Designing an antibody Fv against protein translation factor SUI1 homolog

The target, eukaryotic protein translation factor SUI1 homolog: MVDSDIQIPTSFDPFAEAEITDATGSTKEYVHIRIQQRNGRKSLTTVQGLKKELSYDKILKDLKKALCCNGTVVNDKELGKVIQLQGDQRKNVSTFIVQAGIVKKDQIKVHNF

The starting Fv, with VH and VL each numbered sequentially: VH: EVQLVQSGAEVKKPGASVKVSCKASGYTFTYFVMHWVRQAPGQGLEWIGGIHLYLGKTIYRRKFQGRVTMTADTSTSTVYMELSSLRSEDTAVYYCARAYLYGLEYWGQGTLVTVSS VL: DVQVTQSPSSLSASVGDRVTITCRSSQSLKDRNGDNELSWYLHKPGKAPQLLIYEASNLASGVPDRFSGSGSGTDFTLTISSLQPEDFATYYCMQTYSDPYTFGQGTKVEIK

Predicted starting complex, target first:
């Protein structure tokens, strides 16, 4: 908890496309980057599926600084930790986590509206 | 302005070690992976490995496993590459390079390491 | 390891010529997003290499548009549409699809 003004609506299901088998038939874990409209207001970008051993607080702090936006980490009972960023940060966050070597490019799935 | 400034040329004997430095400026040091590439005289470019500064992880090409160590000092924004058990075929210009958008966009000026008896 | 092989090893050309250099990979460099993980570099003696093209076809910042990249999967081409005096150099492709990253052996472009 840190930013109390950011919420994930209950109708949002970030699990819907989490399990995709590649051409070899093996299940791949994806980092999902999603965009969500909040009640006719600013968009919310969510990042789900980063490895558990990573410091989400450090990554959030650096993302907020690099992207000049507000954000928070939420704990979901089923999804684990999810990073929330204010605005449509899909391109910016995917660029950051790839350039920093946090996630490989082909392990990211950027979802449209 | 992004700059990568490397240490000066070195002359070493076979069996010795060399440690080359690469000081970065103009960007947030830990947000990027730093790579090392060399070119021996009359040869092409050869990737040695990289250091993922954000995660503190290193990846080395197999032929250098056990002889190369890459480290960093975040307080000075400096990456080091140490190559041990030097052989004459390790004579080369060594470059550090920072990746951006899946290319090695910024390069240091190169460090000549000469291994001779 | 993924190998990349350039052709030709060297060529002679005049200012104004169209030059093409090919790079062939031992396996597909196309990732799951459809992006080809291949880049092209220019290297002159005494200077650091310079990135020209990334992801097979994207022009790097500050690179003149006479340079272009094309190809997909295993076969890639660097084209210089009208060779300039500063383009006489050695050119390298590099795959970043899988570790270890590997360079082609180089193509030396010499003045005729």
């Amino acid at each position: 908890m840190v930013d109390s003004d950011i919420q994930i609506p209950t109708s949002f299901d970030p699990f819907a496309e989490a399990e995709i088998t590649d051409a070899t038939g093996s299940t791949k874990e994806y980092v999902h980057i999603r965009i969500q409209q909040r009640n006719g207001r600013k968009s919310l970008t969510t990042v789900q599926g980063l490895k558990k051993e990573l410091s989400y607080d450090k990554i959030l702090k650096d993302l907020k600084k690099a992207l000049c936006c507000n954000g928070t980490v939420v704990n979901d009972k089923e999804l684990g930790k999810v990073i929330q960023l204010q605005g449509d940060q899909r391109k910016n966050v995917s660029t950051f986590i790839v350039q920093a070597g946090i996630v490989k490019k082909d392990q990211i799935k950027v979802h449209n509206f | 302005e992004v700059q990568l400034v490397q240490s000066g040329a070195e002359v070493k004997k076979p069996g010795a070690s060399v440690k080359v430095s690469c000081k970065a400026s103009g960007y947030t040091f830990t947000y990027f992976v730093m790579h090392w590439v060399r070119q021996a005289p009359g040869q092409g470019l050869e990737w040695i490995g990289g250091i993922h500064l954000y995660l503190g992880k290193t990846i080395y090409r197999r032929k250098f496993q056990g002889r190369v160590t890459m480290t960093a000092d975040t307080s000075t924004s400096t990456v080091y590459m140490e190559l041990s058990s030097l052989r004459s075929e390790d004579t080369a210009v060594y470059y550090c390079a920072r990746a951006y958008l899946y290319g090695l966009e910024y390069w240091g000026q190169g460090t000549l390491v000469t291994v001779s008896s | 390891d993924v190998q990349v092989t350039q052709s030709p090893s060297s060529l002679s050309a005049s200012v104004g010529d169209r030059v093409t250099i090919t790079c062939r990979s031992s396996q597909s460099l196309k990732d799951r997003n459809g992006d080809n993980e291949l880049s092209w570099y220019l290297h002159k003696p005494g200077k650091a290499p310079q990135l020209l093209i990334y992801e097979a076809s994207n022009l790097a910042s500050g690179v003149p548009d006479r340079f272009s990249g094309s190809g997909s999967g295993t076969d890639f081409t660097l084209t210089i549409s009208s060779l300039q005096p500063e383009d006489f150099a050695t050119y390298y492709c590099m795959q970043t699809y899988s570790d270890p990253y590997t360079f082609g052996q180089g193509t030396k472009v010499e003045i005729k």

All structures and binding effects here were computed, not measured, and may be mistaken.

1. The first trial was VL D31P + VL R32I. VL D31 formed a salt bridge with target K105 and touched D106, while VL R32 lay against target D22 and hydrogen-bonded to Y30. Predicted binding fell sharply, leaving the starting design as the running best. No reliable pose emerged, plausibly because neither hydrophobic replacement could supply those polar bonds.

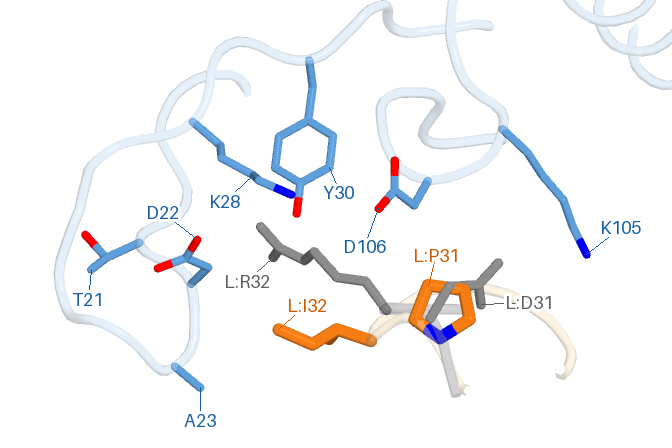
VL D31P + VL R32I overlaid on the earlier pose near target D22, Y30, K105 and D106, with old side chains gray, new ones orange and target residues blue. Only one of the repeated predictions is pictured each time, with dashes for its possible hydrogen bonds; the discussion ignores those that don't recur across predictions.

2. VH Y54F + VH Y102F removed two hydroxyls. VH Y54 sat against target I59, A100 and I102 and hydrogen-bonded to D62; VH Y102 touched target V98 and K105. Predicted binding was greatly reduced, and the Fv could not be placed with confidence. Since both rings remained, the bond to target D62 was the likeliest loss.

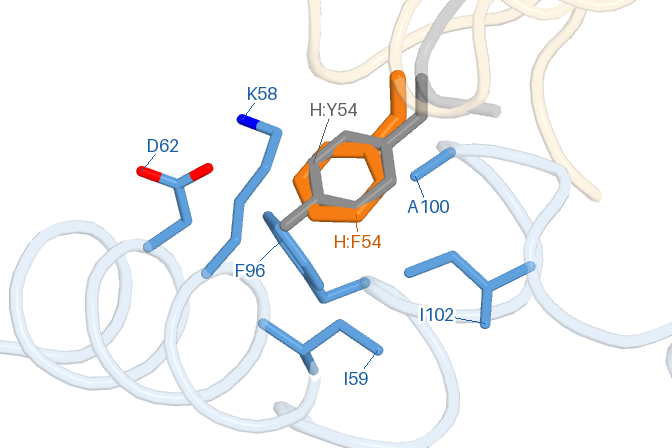
VH Y54F beside target I59, D62, A100 and I102.

3. VH L55H + VL D31K changed a leucine resting on target I102 and the aspartate paired with target K105. Predicted binding was reduced. The Fv docked differently, with VH H55 hydrogen-bonded to target D57 and VL K31 near the like-charged target K52. Reversing a charge beside K105 may have disfavored the original arrangement.

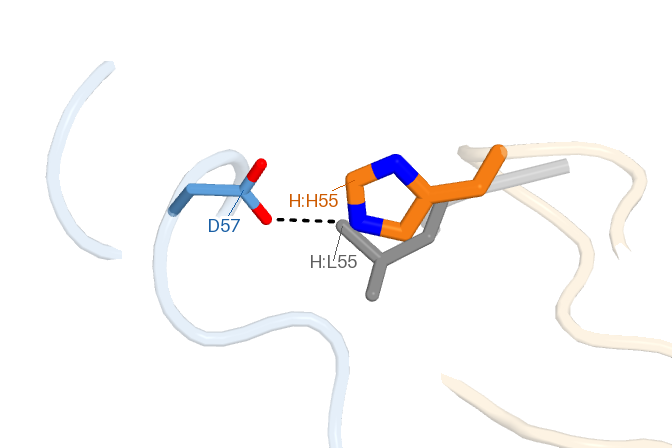
VH L55H near target D57, with the old binder overlaid on the variant's pose.

4. VH Y54V + VH Y100L replaced the tyrosine bonded to target D62 and another that grazed target Q99. A large drop in predicted binding followed, with no dependable pose. Valine was probably too short to cover the patch around target I59 and I102, and it offered D62 no partner.

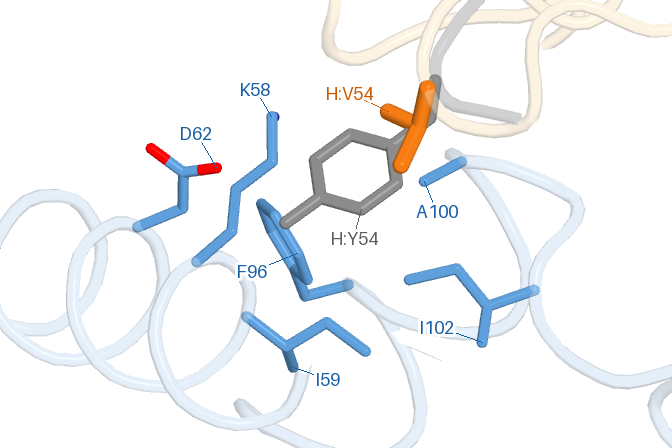
VH Y54V overlaid on the earlier pose, facing target I59, D62 and I102.

5. VH Y54M + VL D31Y altered partners of target D62 and K105, respectively. Predicted binding was much weaker and the pose uncertain. Methionine kept hydrophobic bulk without a hydroxyl, and tyrosine lacked the aspartate's charge, so two polar anchors were probably lost together.

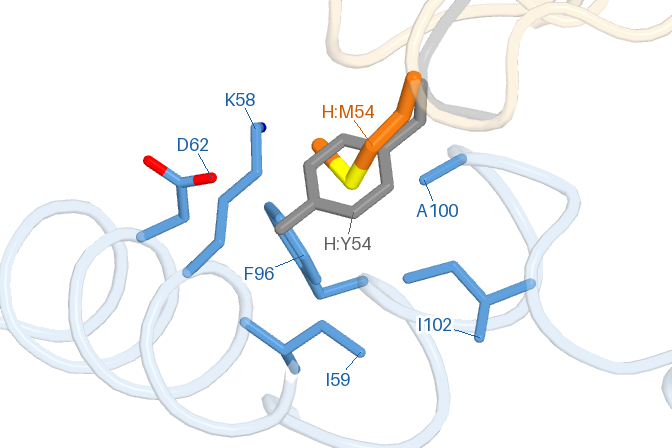
VH Y54M superposed on the earlier pose, near target I59, D62 and I102.

6. VH Y102W + VL N33L enlarged the ring lying on target V98 and K105 and removed an amide bonded to the K105 backbone. The pair reduced predicted binding severely. VH W102 found no lasting contact, while VL L33 leaned on target K105 and D106. The indole may have fitted poorly, or leucine may have been ill suited to such charged surroundings.

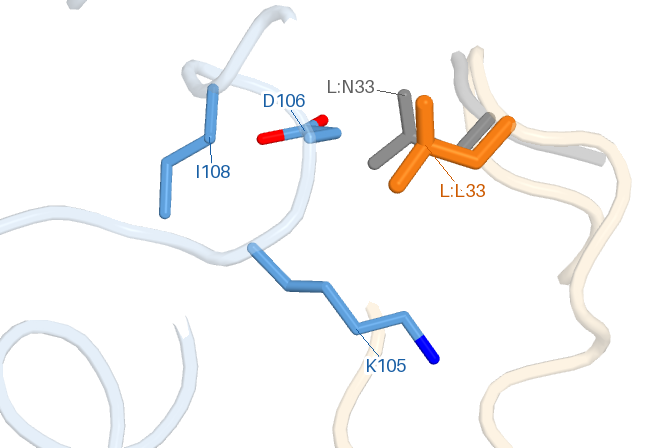
VL N33L beside target K105, D106 and I108.

7. VH Y31V + VL N33W changed that asparagine again, along with a tyrosine that touched target F96, hydrogen-bonded to D62 and made a backbone bond with A100. Predicted binding dropped steeply, and no pose was convincing. Lost aromatic packing and crowding beside target K105 were both possible causes.

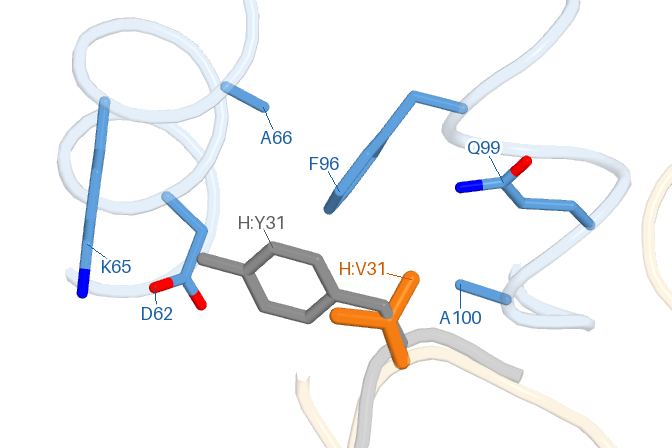
VH Y31V overlaid on the earlier pose, near target D62, F96 and A100.

8. VH Y31F + VH Y102D took away a hydroxyl bonded to target D62 and the ring on target V98 and K105. Predicted binding was essentially unchanged, and neither mutation was kept. In a shifted pose, VH F31 retained its packing on target D62 and F96 and its backbone bond, while VH D102 made no steady contact. Both lost features seemed dispensable, unless the mutations offset each other, which strengthened the case against VH Y54F in trial 2.

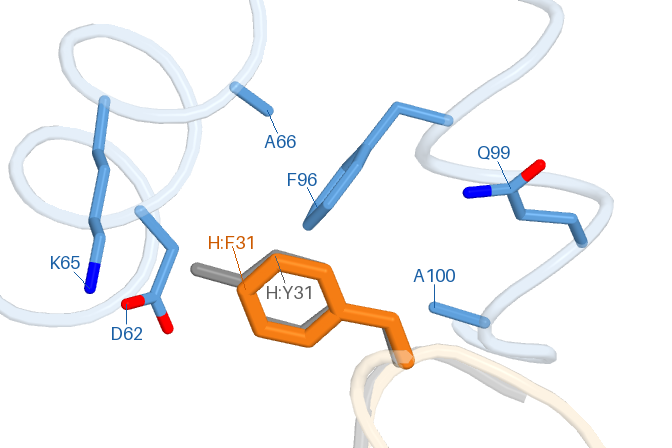
VH Y31F beside target D62, F96 and A100.

9. VH Y31R + VH Y100F exchanged the tyrosine on target D62 and F96 and the one brushing target Q99. This reduced predicted binding. VH R31 touched target A66 and F96 and kept the backbone bond but did not pair with D62; VH F100 had no stable contact. The shifted pose let VL Y97 hydrogen-bond to target K104 but brought VL D31 near the like-charged target D106. Arginine apparently substituted poorly for a ring.

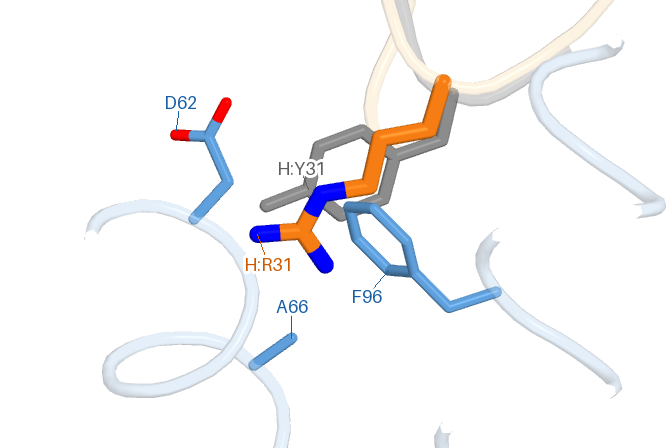
VH Y31R near target D62, A66 and F96, with the old binder superposed on the variant's pose.

10. VH Y31F + VH F32Q changed neighboring rings, the first on target D62 and F96, the second on target Q99. Predicted binding was far lower, without a trustworthy pose. Because VH Y31F had been tolerated in trial 8, losing the VH F32 ring was the more likely cause.

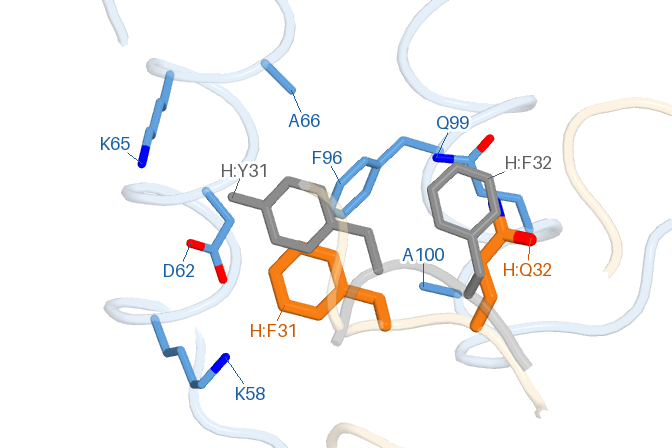
VH Y31F + VH F32Q overlaid on the earlier pose, near target D62, F96 and Q99.

11. VH L101Y + VH L104F replaced one leucine that skimmed target T95 and another with no regular target contact. Predicted binding improved, and both mutations entered the running best. VH Y101 spread across target S94, T95, V98 and K105, and VL E37 gained packing against K105. The larger ring probably covered surface that leucine could not reach, although VH F104, still off the target, may have helped indirectly.

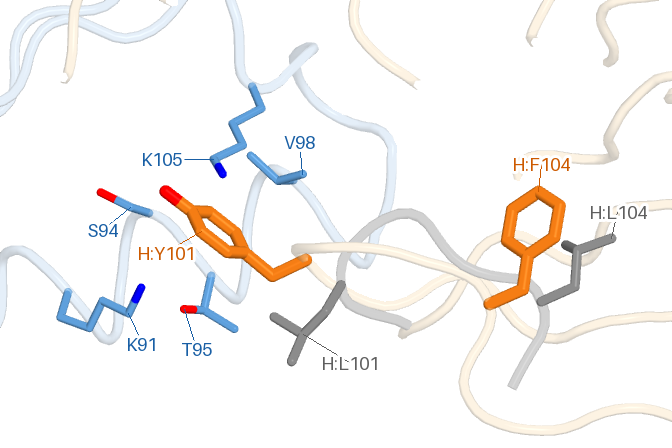
VH L101Y + VH L104F with target S94, T95, V98 and K105.

12. VH Y31G + VH Y101K removed the ring on target D62 and F96 and the newly added one on target T95 and V98. The loss of predicted binding was large, and the pose became unreliable. Glycine left no side chain to pack, and lysine may have been repelled by target K105.

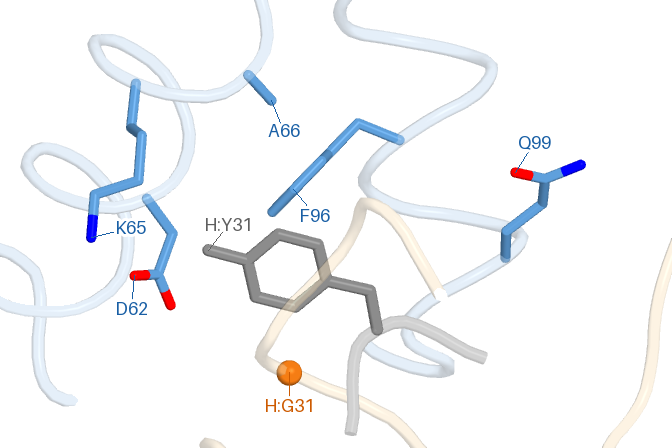
VH Y31G near target D62, A66 and F96.

13. VL D31E + VL Y97H changed residues that, in the running best, only brushed target K105 and D106, respectively. Predicted binding was strongly reduced. The pose shifted, placing VL E31 against the acidic target D106 and leaving VL H97 without a steady partner. VH Y102 gained packing on target V98, while VL E37 lost its packing on target K105. The longer acid may have pressed like charges too close together.

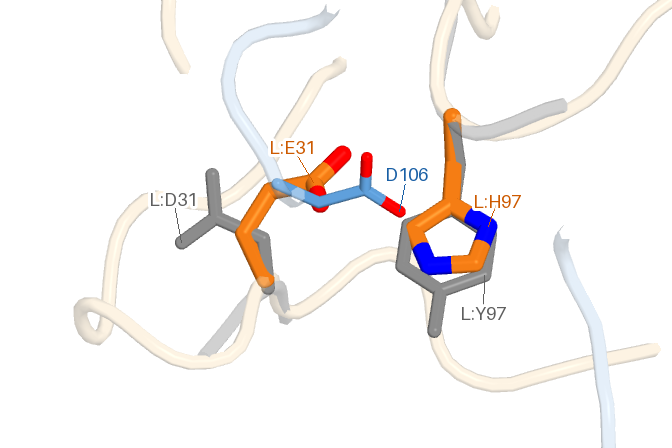
VL D31E + VL Y97H near target D106, with the old binder overlaid on the variant's pose.

14. VH Y31F + VH F32T revisited the adjacent rings on target D62, F96 and Q99. Predicted binding declined heavily, with no clear pose. As in trial 10, this suggested that a polar side chain could not stand in for VH F32.

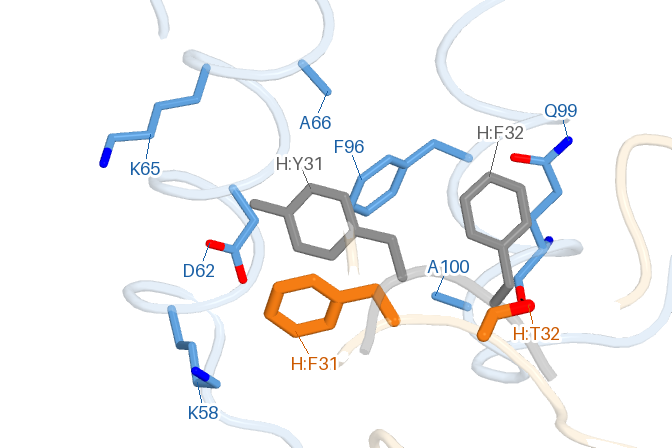
VH Y31F + VH F32T beside target D62, F96 and Q99.

15. VH Y54R + VL Y97Q replaced a tyrosine now hydrogen-bonded to both target K58 and D62, and another lightly touching target D106. Predicted binding was greatly diminished and the placement uncertain. Arginine could in principle have paired with D62, but probably matched the hydrophobic target I59 and I102 poorly.

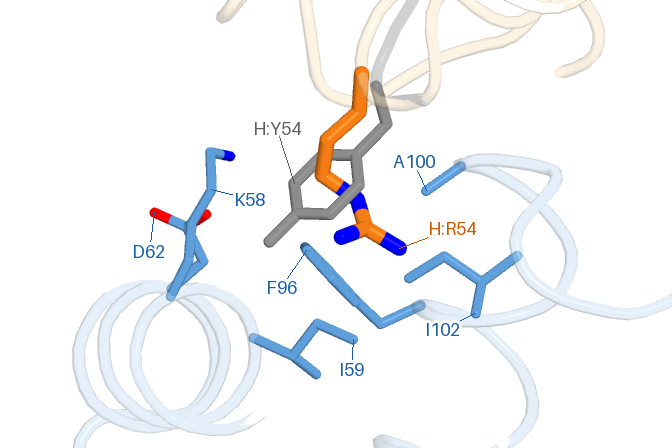
VH Y54R overlaid on the earlier pose, near target K58, I59, D62 and I102.

16. VH H52Y + VL S98V changed a histidine bonded to the backbone of target G101 and a serine without persistent target contact. Predicted binding was improved, so both joined the running best. VH Y52 packed against target G101, while VL V98 stayed off the target. VL R32 gained contact with target D106, but VL D31 also approached that like charge; VL E37 lost packing on target K105, and VL D99 lost a salt bridge to target K104. These contacts did not readily explain the gain.

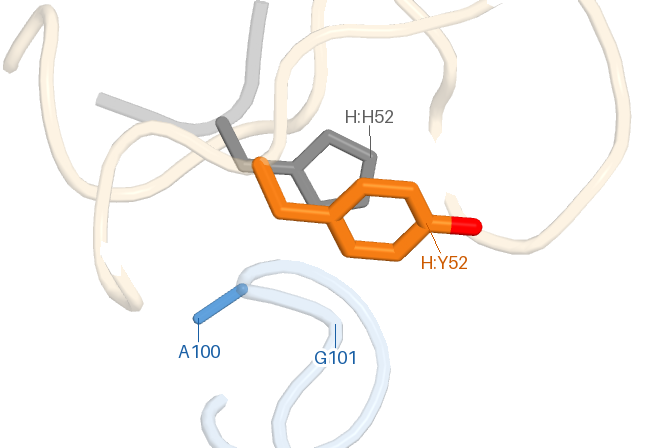
VH H52Y beside target A100 and G101.

17. VH G103Y + VL D99Y introduced tyrosines at two positions lacking steady target contact in the running best. The pair improved predicted binding and was carried forward. VL Y99 lay against target P14 and F15, whereas VH Y103 found no partner. As the pose shifted, VH I51 met target P9, VH Y52 met target F12, and VH G56 formed a backbone bond with target T10; VL R32 left target Y30. Engaging the target's N-terminal segment probably drove the gain, though neither mutation was tested alone.

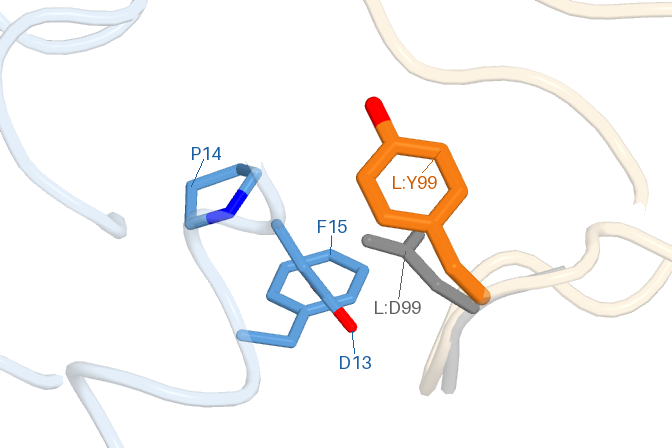
VL D99Y near target D13, P14 and F15, with the old binder overlaid on the variant's pose.

The overall best design carried VH H52Y + VH L101Y + VH G103Y + VH L104F + VL S98V + VL D99Y. Its predicted binding was greatly improved over the start, and its interface was modelled with confidence.

Its sequence: VH: EVQLVQSGAEVKKPGASVKVSCKASGYTFTYFVMHWVRQAPGQGLEWIGGIYLYLGKTIYRRKFQGRVTMTADTSTSTVYMELSSLRSEDTAVYYCARAYYYYFEYWGQGTLVTVSS VL: DVQVTQSPSSLSASVGDRVTITCRSSQSLKDRNGDNELSWYLHKPGKAPQLLIYEASNLASGVPDRFSGSGSGTDFTLTISSLQPEDFATYYCMQTYVYPYTFGQGTKVEIK

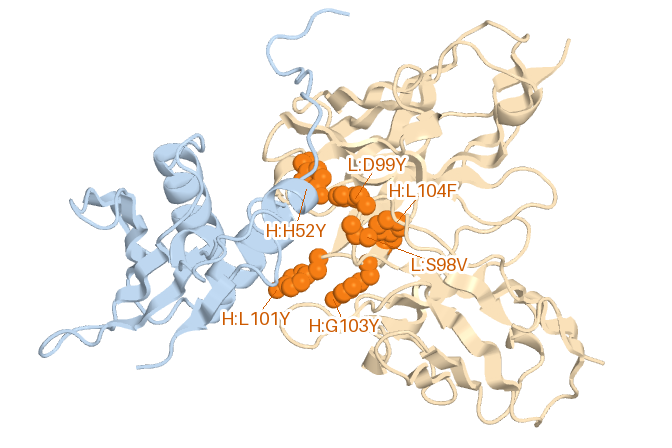
The final complex, with the target pale blue, the binder pale orange and mutated side chains as orange spheres.

The predictions favored aromatic side chains against the target's helices: tyrosine at VH 54 to pack and bond to target D62, tyrosine or phenylalanine at VH 31, phenylalanine at VH 32, and tyrosine at VH 101 over target T95 and V98. Around target K105 they favored acids, with VL D31, D35, E37 and E55 all forming salt bridges. Rings at VH 52 and VL 99 suited target F12, P14 and F15, alongside backbone pairing of VH G56 and T58 with that N-terminal segment.

The changes to avoid, on these predictions, were replacing VH Y54 or VL D31, removing the rings at VH 31, 32 or 101, and putting bulky hydrophobic residues at VL 33. Because every trial paired two mutations, each single-position preference remained an inference.